Scientist: This site on an S24 family peptidase from Paraburkholderia mixes exposed hydrophobic side chains on strands with charged and polar loops. How can a nanobody cover the greasy parts while satisfying the groups that prefer water?

The target is: MDASKARPVFVVDTSRSLENEEQYAGDSKPVSSVKYASIATDDPGAFLIPVTDATMSPRYRPGEHVLVEPGEKYEAGDDVYVQLRRGERMIRELMSLDGLAIELAAHNCPGEPRVRIPLSDVQFIYYVSHAVPPRRIKTLSLG

The starting nanobody is: EVQLVESGGGLVQAGGSLRLSCVASGITISNRIMAWYRQPPGNERDWVATIPGGVILYADSVKGRFTVSRDNAKNTLYLQMNSLEPEDTATYYCWDDENKIWGQGTLVTVSS

Here is the predicted structure of the unmutated complex.
Amino acid sequence: MDASKARPVFVVDTSRSLENEEQYAGDSKPVSSVKYASIATDDPGAFLIPVTDATMSPRYRPGEHVLVEPGEKYEAGDDVYVQLRRGERMIRELMSLDGLAIELAAHNCPGEPRVRIPLSDVQFIYYVSHAVPPRRIKTLSLG
Amino acid sequence: EVQLVESGGGLVQAGGSLRLSCVASGITISNRIMAWYRQPPGNERDWVATIPGGVILYADSVKGRFTVSRDNAKNTLYLQMNSLEPEDTATYYCWDDENKIWGQGTLVTVSS
């Protein structure tokens, strides 16, 4: 990739939910900063998500981010970002896909079985391209 | 329904200026991450600038020549283009990063 074609790709806040808003009594604050990295990607919809646990270590370690490219095709053997209709979100290896279900696995969960999830329970499956190290993440103050 | 509508494109001689507008409906543009992209004829869309808030990030090829601003009262994002070069010829697109949507584009042609 040509680094001269890099553009800002923003971190999406994956921690916000309706539960968090109720806990704050419905109050919200304007965003005072954003996090991003300059990344060469052909996907204008690309975004970053934080890696918050060790389930995909050592490939994706806590403290890193991953590049998610929703417009890219995925296949068995790729890592994917999956959201279930009930709201659960995860980064997993896609082990198999048929017309009815996906089969997912974590890289770093010995003894944890592959999980088969019906496609009817899946809200989205997005391609995960690569890890982005913490030193590449910039914070931009907005105000 | 969220819509972005670009306007202000046209034919201009090299060295000239144009101001593009992107009117948004269905969203309020204040404090949203918005961007301008361009697609030269027969080429891929290229990033031009992003406004995530009070600070604006520009592609190197347009720094010092292009300025992004927003008018919250008119719900409009602007791209002021100065010192235009023939290489700036493209269809210019407004992008809403949160909803991942494009406008329909406005054509800018810079003649030598």

Colleague: Mutations to the binder let us explore that. All structures and outcomes here are computer predictions of the interface, unconfirmed by experiment. Numbering runs sequentially along each chain, without an antibody scheme.

Scientist: Take p.Pro52Ser, p.Gly53Pro and p.Val55Pro in CDR2. Pro52 rests against target Phe10, Leu140 and Leu142, Gly53 grazes Leu142, and Val55 meets Leu140.

Colleague: That design scores far below the start, with no reliable placement on the target. Serine may give up hydrophobic contact and the prolines may distort the loop, but their effects can't be separated.

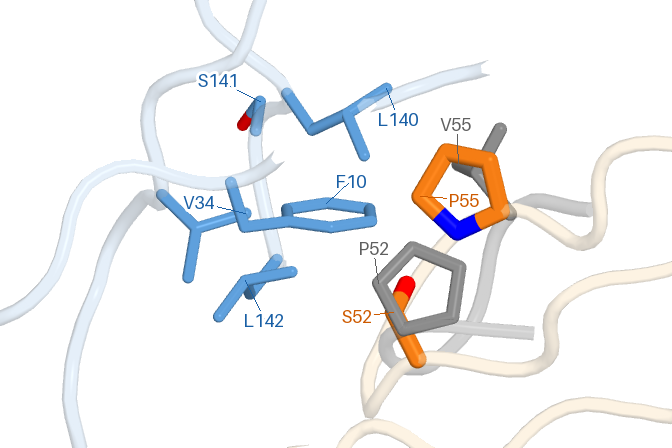
Mutations p.Pro52Ser and p.Val55Pro near target Phe10, Leu140 and Leu142, with old side chains gray, new ones orange and target residues blue. Each close-up shows one of several predicted models, with close polar atoms joined by dashes; some don't hold up in repeat predictions, and the text doesn't count them.

Scientist: What about p.Leu57Lys with p.Lys100Tyr? Leu57 in CDR2 touches target Pro8, Tyr36 and Leu140, while Lys100 in CDR3 lies against target Gly45.

Colleague: The pair is predicted to be severely damaging, and its binding geometry is uncertain. Putting a charge among those hydrophobic side chains is plausibly costly, though the tyrosine could contribute.

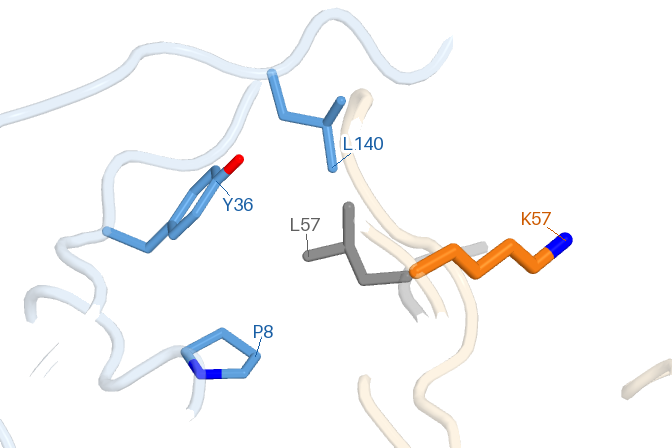
Mutation p.Leu57Lys, overlaid on the earlier pose beside target Pro8, Tyr36 and Leu140.

Scientist: Suppose p.Pro52Ser, p.Leu57Tyr and p.Lys100Met come together, altering those same contacts around target Phe10, Tyr36 and Gly45?

Colleague: By the model, that is much less likely to bind than the start. No dependable pose emerges. Both CDR2 mutations add hydroxyls, which may lack partners on this oily surface.

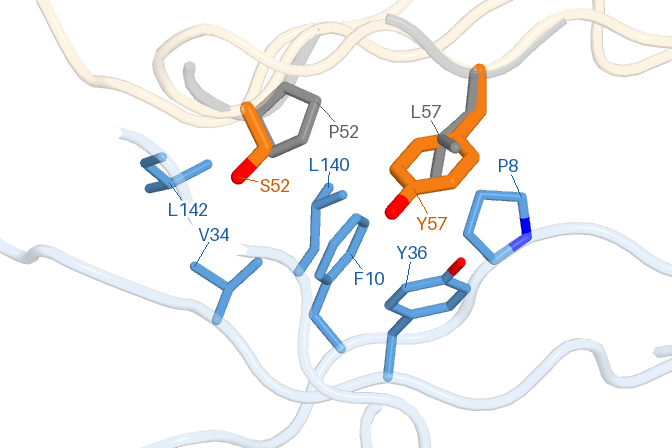
Mutations p.Leu57Tyr and p.Pro52Ser, overlaid on the earlier pose near target Pro8, Phe10 and Tyr36.

Scientist: And p.Lys100Glu alone, at the contact with target Gly45?

Colleague: It is computed to be strongly unfavorable, leaving the contacts unresolved. That target loop carries Asp42, already close to binder Glu44, so more negative charge may be repelled.

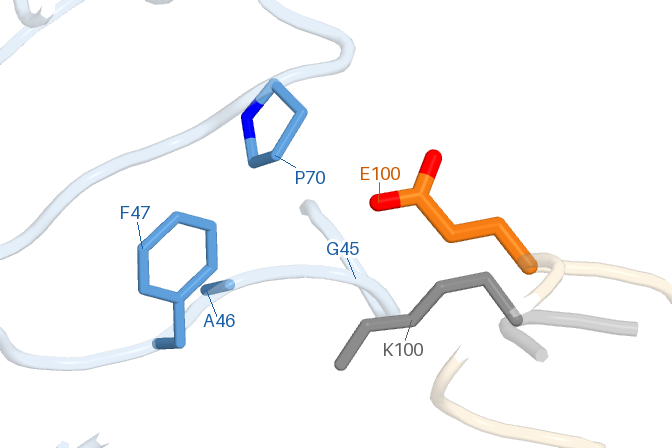
Mutation p.Lys100Glu beside target Gly45, Ala46 and Phe47.

Scientist: How do p.Gly53Gln, p.Gly54Leu and p.Leu57Thr fare? Both glycines brush target Leu142, and Leu57 covers the Pro8 patch.

Colleague: They score far below the start, without a trustworthy pose. The glycines may permit a turn that other residues resist, and threonine may be too short and polar to replace leucine.

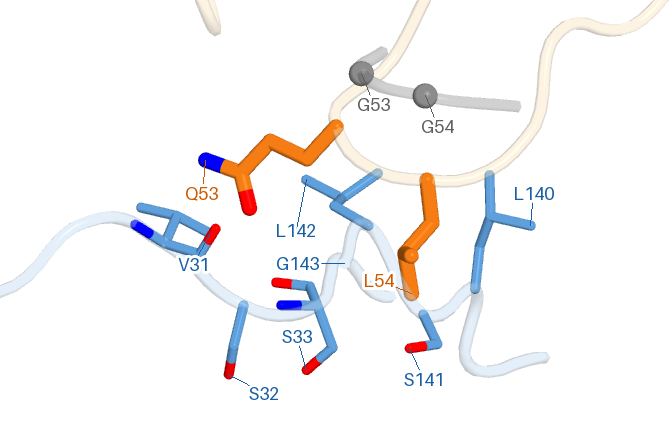
Mutations p.Gly54Leu and p.Gly53Gln, overlaid on the earlier pose near target Val31, Ser141 and Leu142.

Scientist: Consider p.Ile33Val in CDR1 with p.Pro52Met. Both original residues lean on target Phe10.

Colleague: This scores below the start, and its placement is unclear. Shortening one side chain while lengthening the other might spoil their shared fit around the ring.

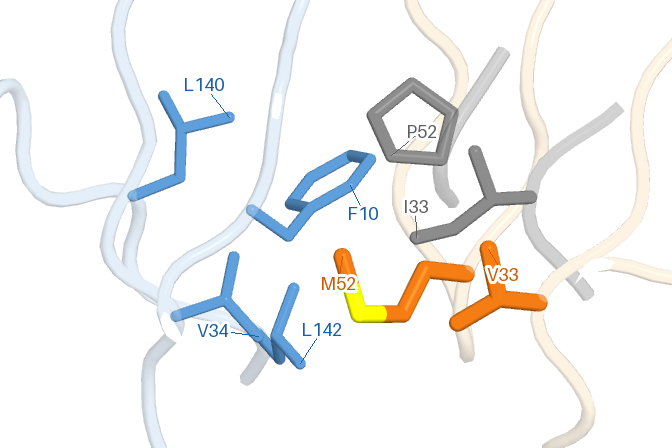
Mutations p.Pro52Met and p.Ile33Val with target Phe10, Val34 and Leu140.

Scientist: What of p.Gly54Tyr and p.Val55Phe, where the binder skims target Leu142 and presses on Leu140?

Colleague: Together they are predicted to be very damaging. There is no reliable complex to inspect, but two aromatic rings could crowd this turn.

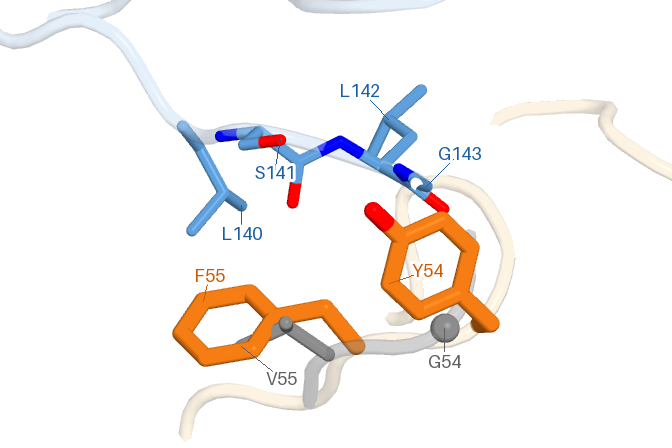
Mutations p.Val55Phe and p.Gly54Tyr, overlaid on the earlier pose beside target Leu140 and Leu142.

Scientist: Then p.Ile33Arg, p.Gly53Trp and p.Val55Met, at positions facing target Phe10, Leu142 and Leu140, respectively?

Colleague: The model makes binding far less likely than for the start and settles on no convincing arrangement. Charge beside Phe10 and extra bulk in CDR2 are both possible causes.

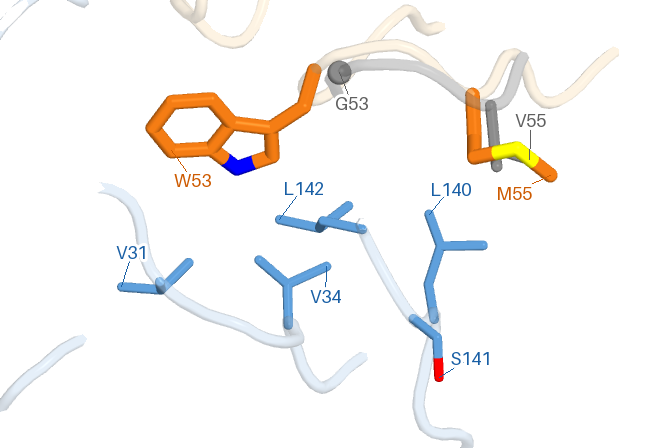
Mutations p.Val55Met and p.Gly53Trp near target Val34, Leu140 and Leu142.

Scientist: How about p.Ile33Leu and p.Val55Leu, again at the contacts with target Phe10 and Leu140?

Colleague: These also score far below the start, which remains the best design so far. The pose is uncertain. Both mutations keep the hydrophobicity but move the branch point away from the backbone, suggesting that shape matters at one or both positions.

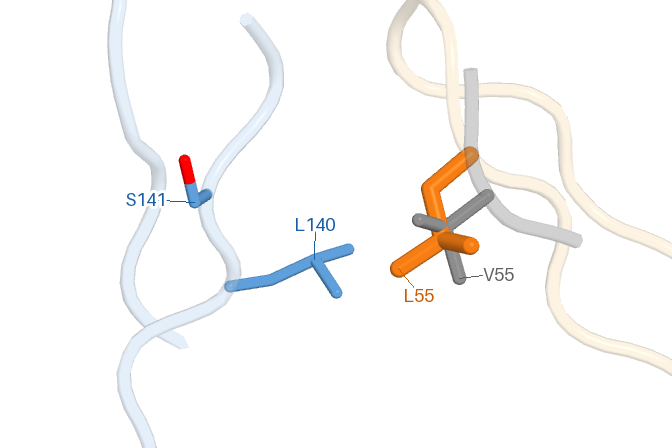
Mutation p.Val55Leu beside target Leu140 and Ser141.

Scientist: Take p.Arg32Asn with p.Leu57Phe. Arg32 in CDR1 has no consistent partner, while Leu57 meets target Pro8, Tyr36 and Leu140.

Colleague: This scores above the start and becomes the best design so far, so both mutations carry forward. Phe57 keeps the same partners, Asn32 makes no steady contact, and binder Tyr37 gains contact with target Pro44. A flat, nonpolar ring may cover the patch more fully, though removing arginine could also help.

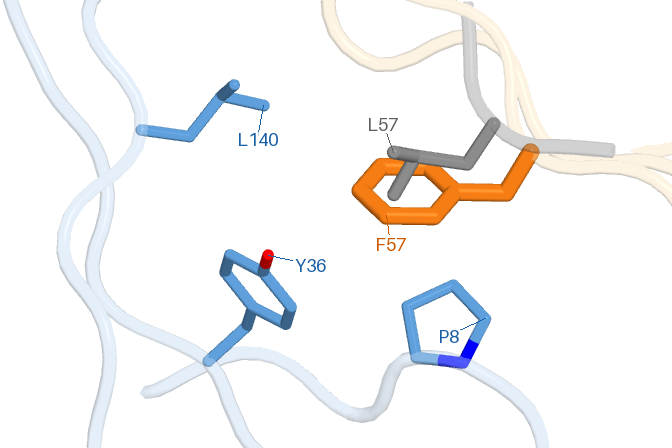
Mutation p.Leu57Phe among target Pro8, Tyr36 and Leu140.

Scientist: From there, what do p.Asn31Thr, p.Ile33Val and p.Phe57Tyr do? Asn31 in CDR1 has no regular contact, Ile33 touches target Phe10, and Phe57 sits on the patch you just described.

Colleague: They are computed to be highly unfavorable, with no credible pose. Burying tyrosine's hydroxyl could be costly, but either CDR1 mutation might be responsible too.

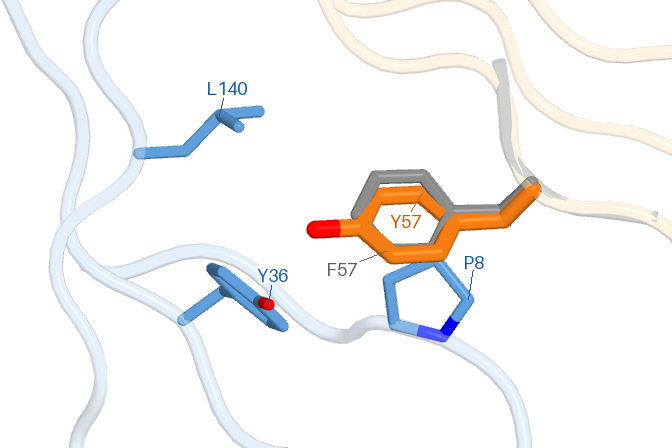
Mutation p.Phe57Tyr, overlaid on the earlier pose with target Pro8, Tyr36 and Leu140.

Scientist: And p.Asn31Tyr by itself, replacing that unpartnered asparagine?

Colleague: It scores far below the best design so far and can't be placed reliably. The old contacts don't explain the loss.

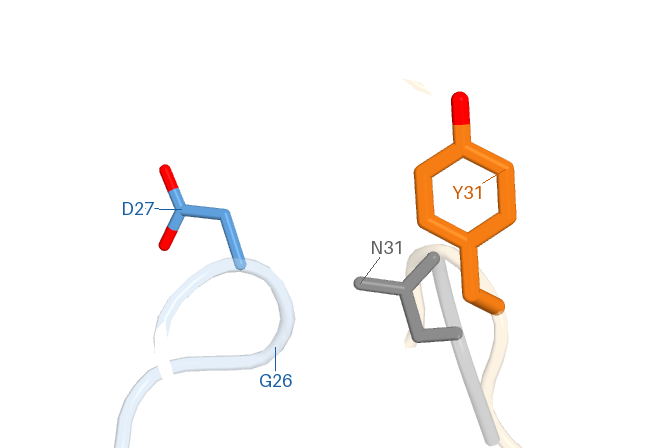
Mutation p.Asn31Tyr, overlaid on the earlier pose near target Gly26 and Asp27.

Scientist: In CDR3, Asp97 only grazes target Pro44. What happens with p.Asp97Trp?

Colleague: It is predicted to be tolerated, scoring about the same, and isn't kept. Trp97 reaches target Phe10, Val12 and Phe47 and hydrogen bonds to the backbone of Ala46. Meanwhile binder Trp95 loses contact with target Gly45, so gains and losses may cancel.

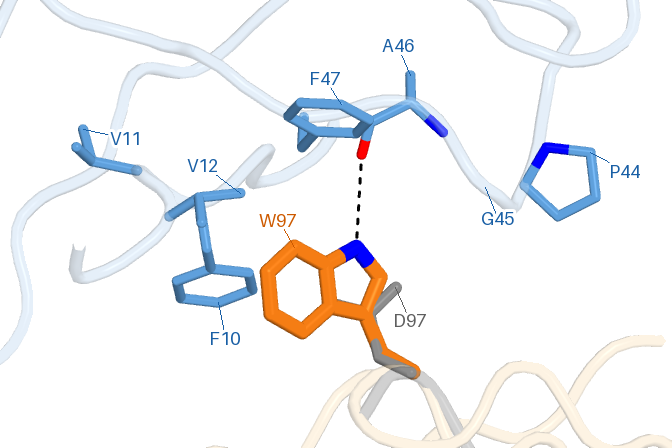
Mutation p.Asp97Trp with target Phe10, Val12, Ala46 and Phe47.

Scientist: What about p.Pro52Phe with p.Lys100Met? Pro52 now touches target Phe10 and Leu140, and Lys100 still meets Gly45.

Colleague: The pair scores roughly level with the best design so far, which stays unchanged. The binder shifts: Phe52 contacts target Phe10 and Val34, Met100 brushes target Tyr126, and Trp95 leaves Gly45. It seems to exchange one fit for a comparable one.

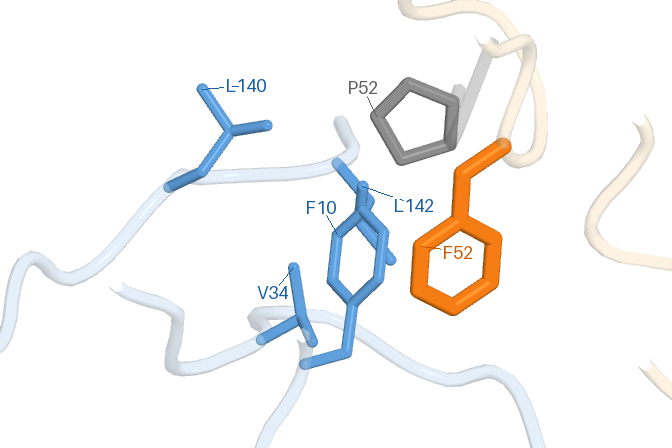
Mutation p.Pro52Phe near target Phe10, Val34, Leu140 and Leu142.

Scientist: And p.Pro52Val alone, at that same contact with target Phe10 and Leu140?

Colleague: That is predicted to be advantageous, and it is kept. Val52 touches target Phe10 and Leu142, although binder Trp95 again loses Gly45. A compact, branched hydrophobe may fit better here, or removing proline may relax the backbone.

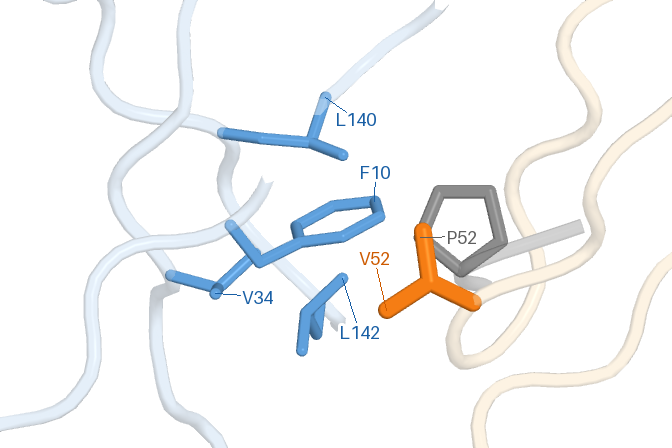
Mutation p.Pro52Val near target Phe10, Val34, Leu140 and Leu142.

Scientist: Now consider p.Asn31Gly, p.Val55Leu and p.Phe57Lys. Asn31 lacks a steady partner, Val55 meets target Leu140, and Phe57 covers Pro8, Tyr36 and Leu140.

Colleague: By the model, this is far less likely to bind than the best design so far, and its pose is unresolved. Lysine on the hydrophobic patch is again a suspect, but Leu55 also appears in an earlier low-scoring design, and glycine could loosen CDR1.

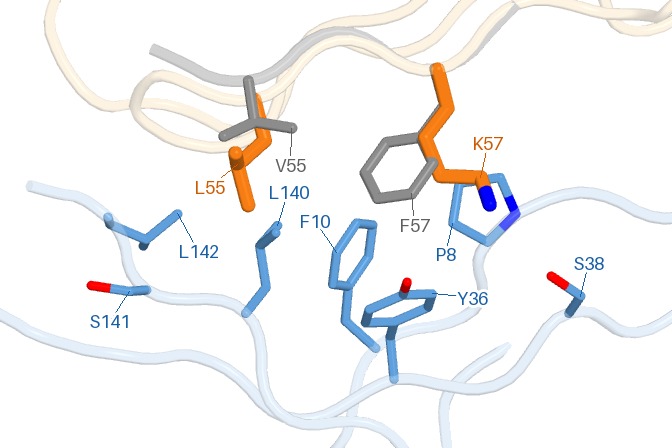
Mutations p.Phe57Lys and p.Val55Leu, overlaid on the earlier pose beside target Pro8, Tyr36 and Leu140.

Scientist: How do p.Ile56Pro, p.Asp97Phe and p.Glu98Asn fare? Ile56 in CDR2 and Glu98 in CDR3 have no consistent contacts, while Asp97 skims target Pro44 and Gly45.

Colleague: The combination is computed to be favorable, and all three are kept. Phe97 rests on target Gly45, Asn98 hydrogen bonds to target Ser28, and Pro56 has no steady partner. Binder Asn31 gains contacts with target Ser28, Lys29 and Pro30, while Lys100 loses a hydrogen bond to Gly45's backbone. Removing two negative charges may ease the approach to loops bearing target Asp27 and Asp42, but no single mutation can take the credit.

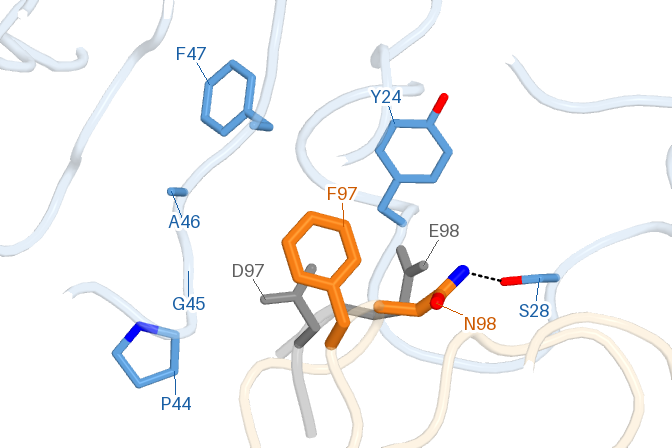
Mutations p.Asp97Phe and p.Glu98Asn with target Ser28, Pro44 and Gly45.

Scientist: Which design is best overall?

Colleague: That last one, which scores far above the start and has a confidently predicted interface. It carries p.Arg32Asn, p.Pro52Val, p.Ile56Pro, p.Leu57Phe, p.Asp97Phe and p.Glu98Asn.

Its sequence is: EVQLVESGGGLVQAGGSLRLSCVASGITISNNIMAWYRQPPGNERDWVATIVGGVPFYADSVKGRFTVSRDNAKNTLYLQMNSLEPEDTATYYCWDFNNKIWGQGTLVTVSS

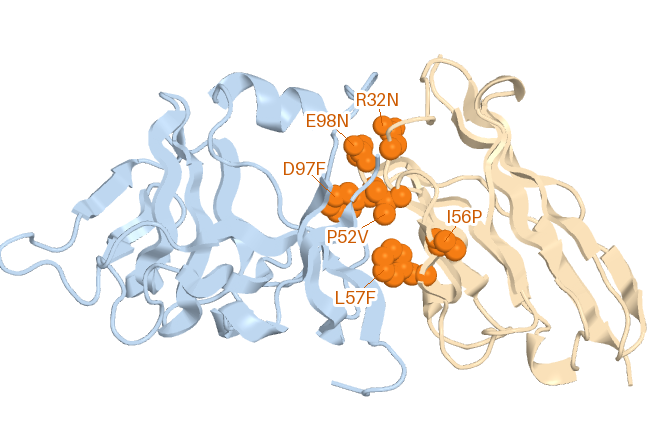
The whole final complex, with the target pale blue, the binder pale orange and side chains that differ from the start as orange spheres.

Scientist: So what does this target want from a binder?

Colleague: The predictions favor closely fitted nonpolar side chains over the strands. Binder Ile33, Thr50 and Val52 surround target Phe10, Val55 meets Leu140, and Phe57 covers Pro8, Tyr36 and Leu140. Only valine at 52 shows a gain in isolation. Framework Tyr37 and Trp47 engage target Arg7, though neither is varied.

On the loops, they favor aromatics, binder Trp95, Phe97 and Trp102, against target Pro44 and Gly45, and neutral hydrogen bonding side chains, binder Asn31, Asn32 and Asn98, around target Ser28.

They argue most directly against glutamate at binder position 100 and tyrosine at 31. Less certainly, because those mutations come in groups, they disfavor charged or hydroxyl-bearing residues at 57, serine at 52, and replacing Ile33, Gly53, Gly54 or Val55.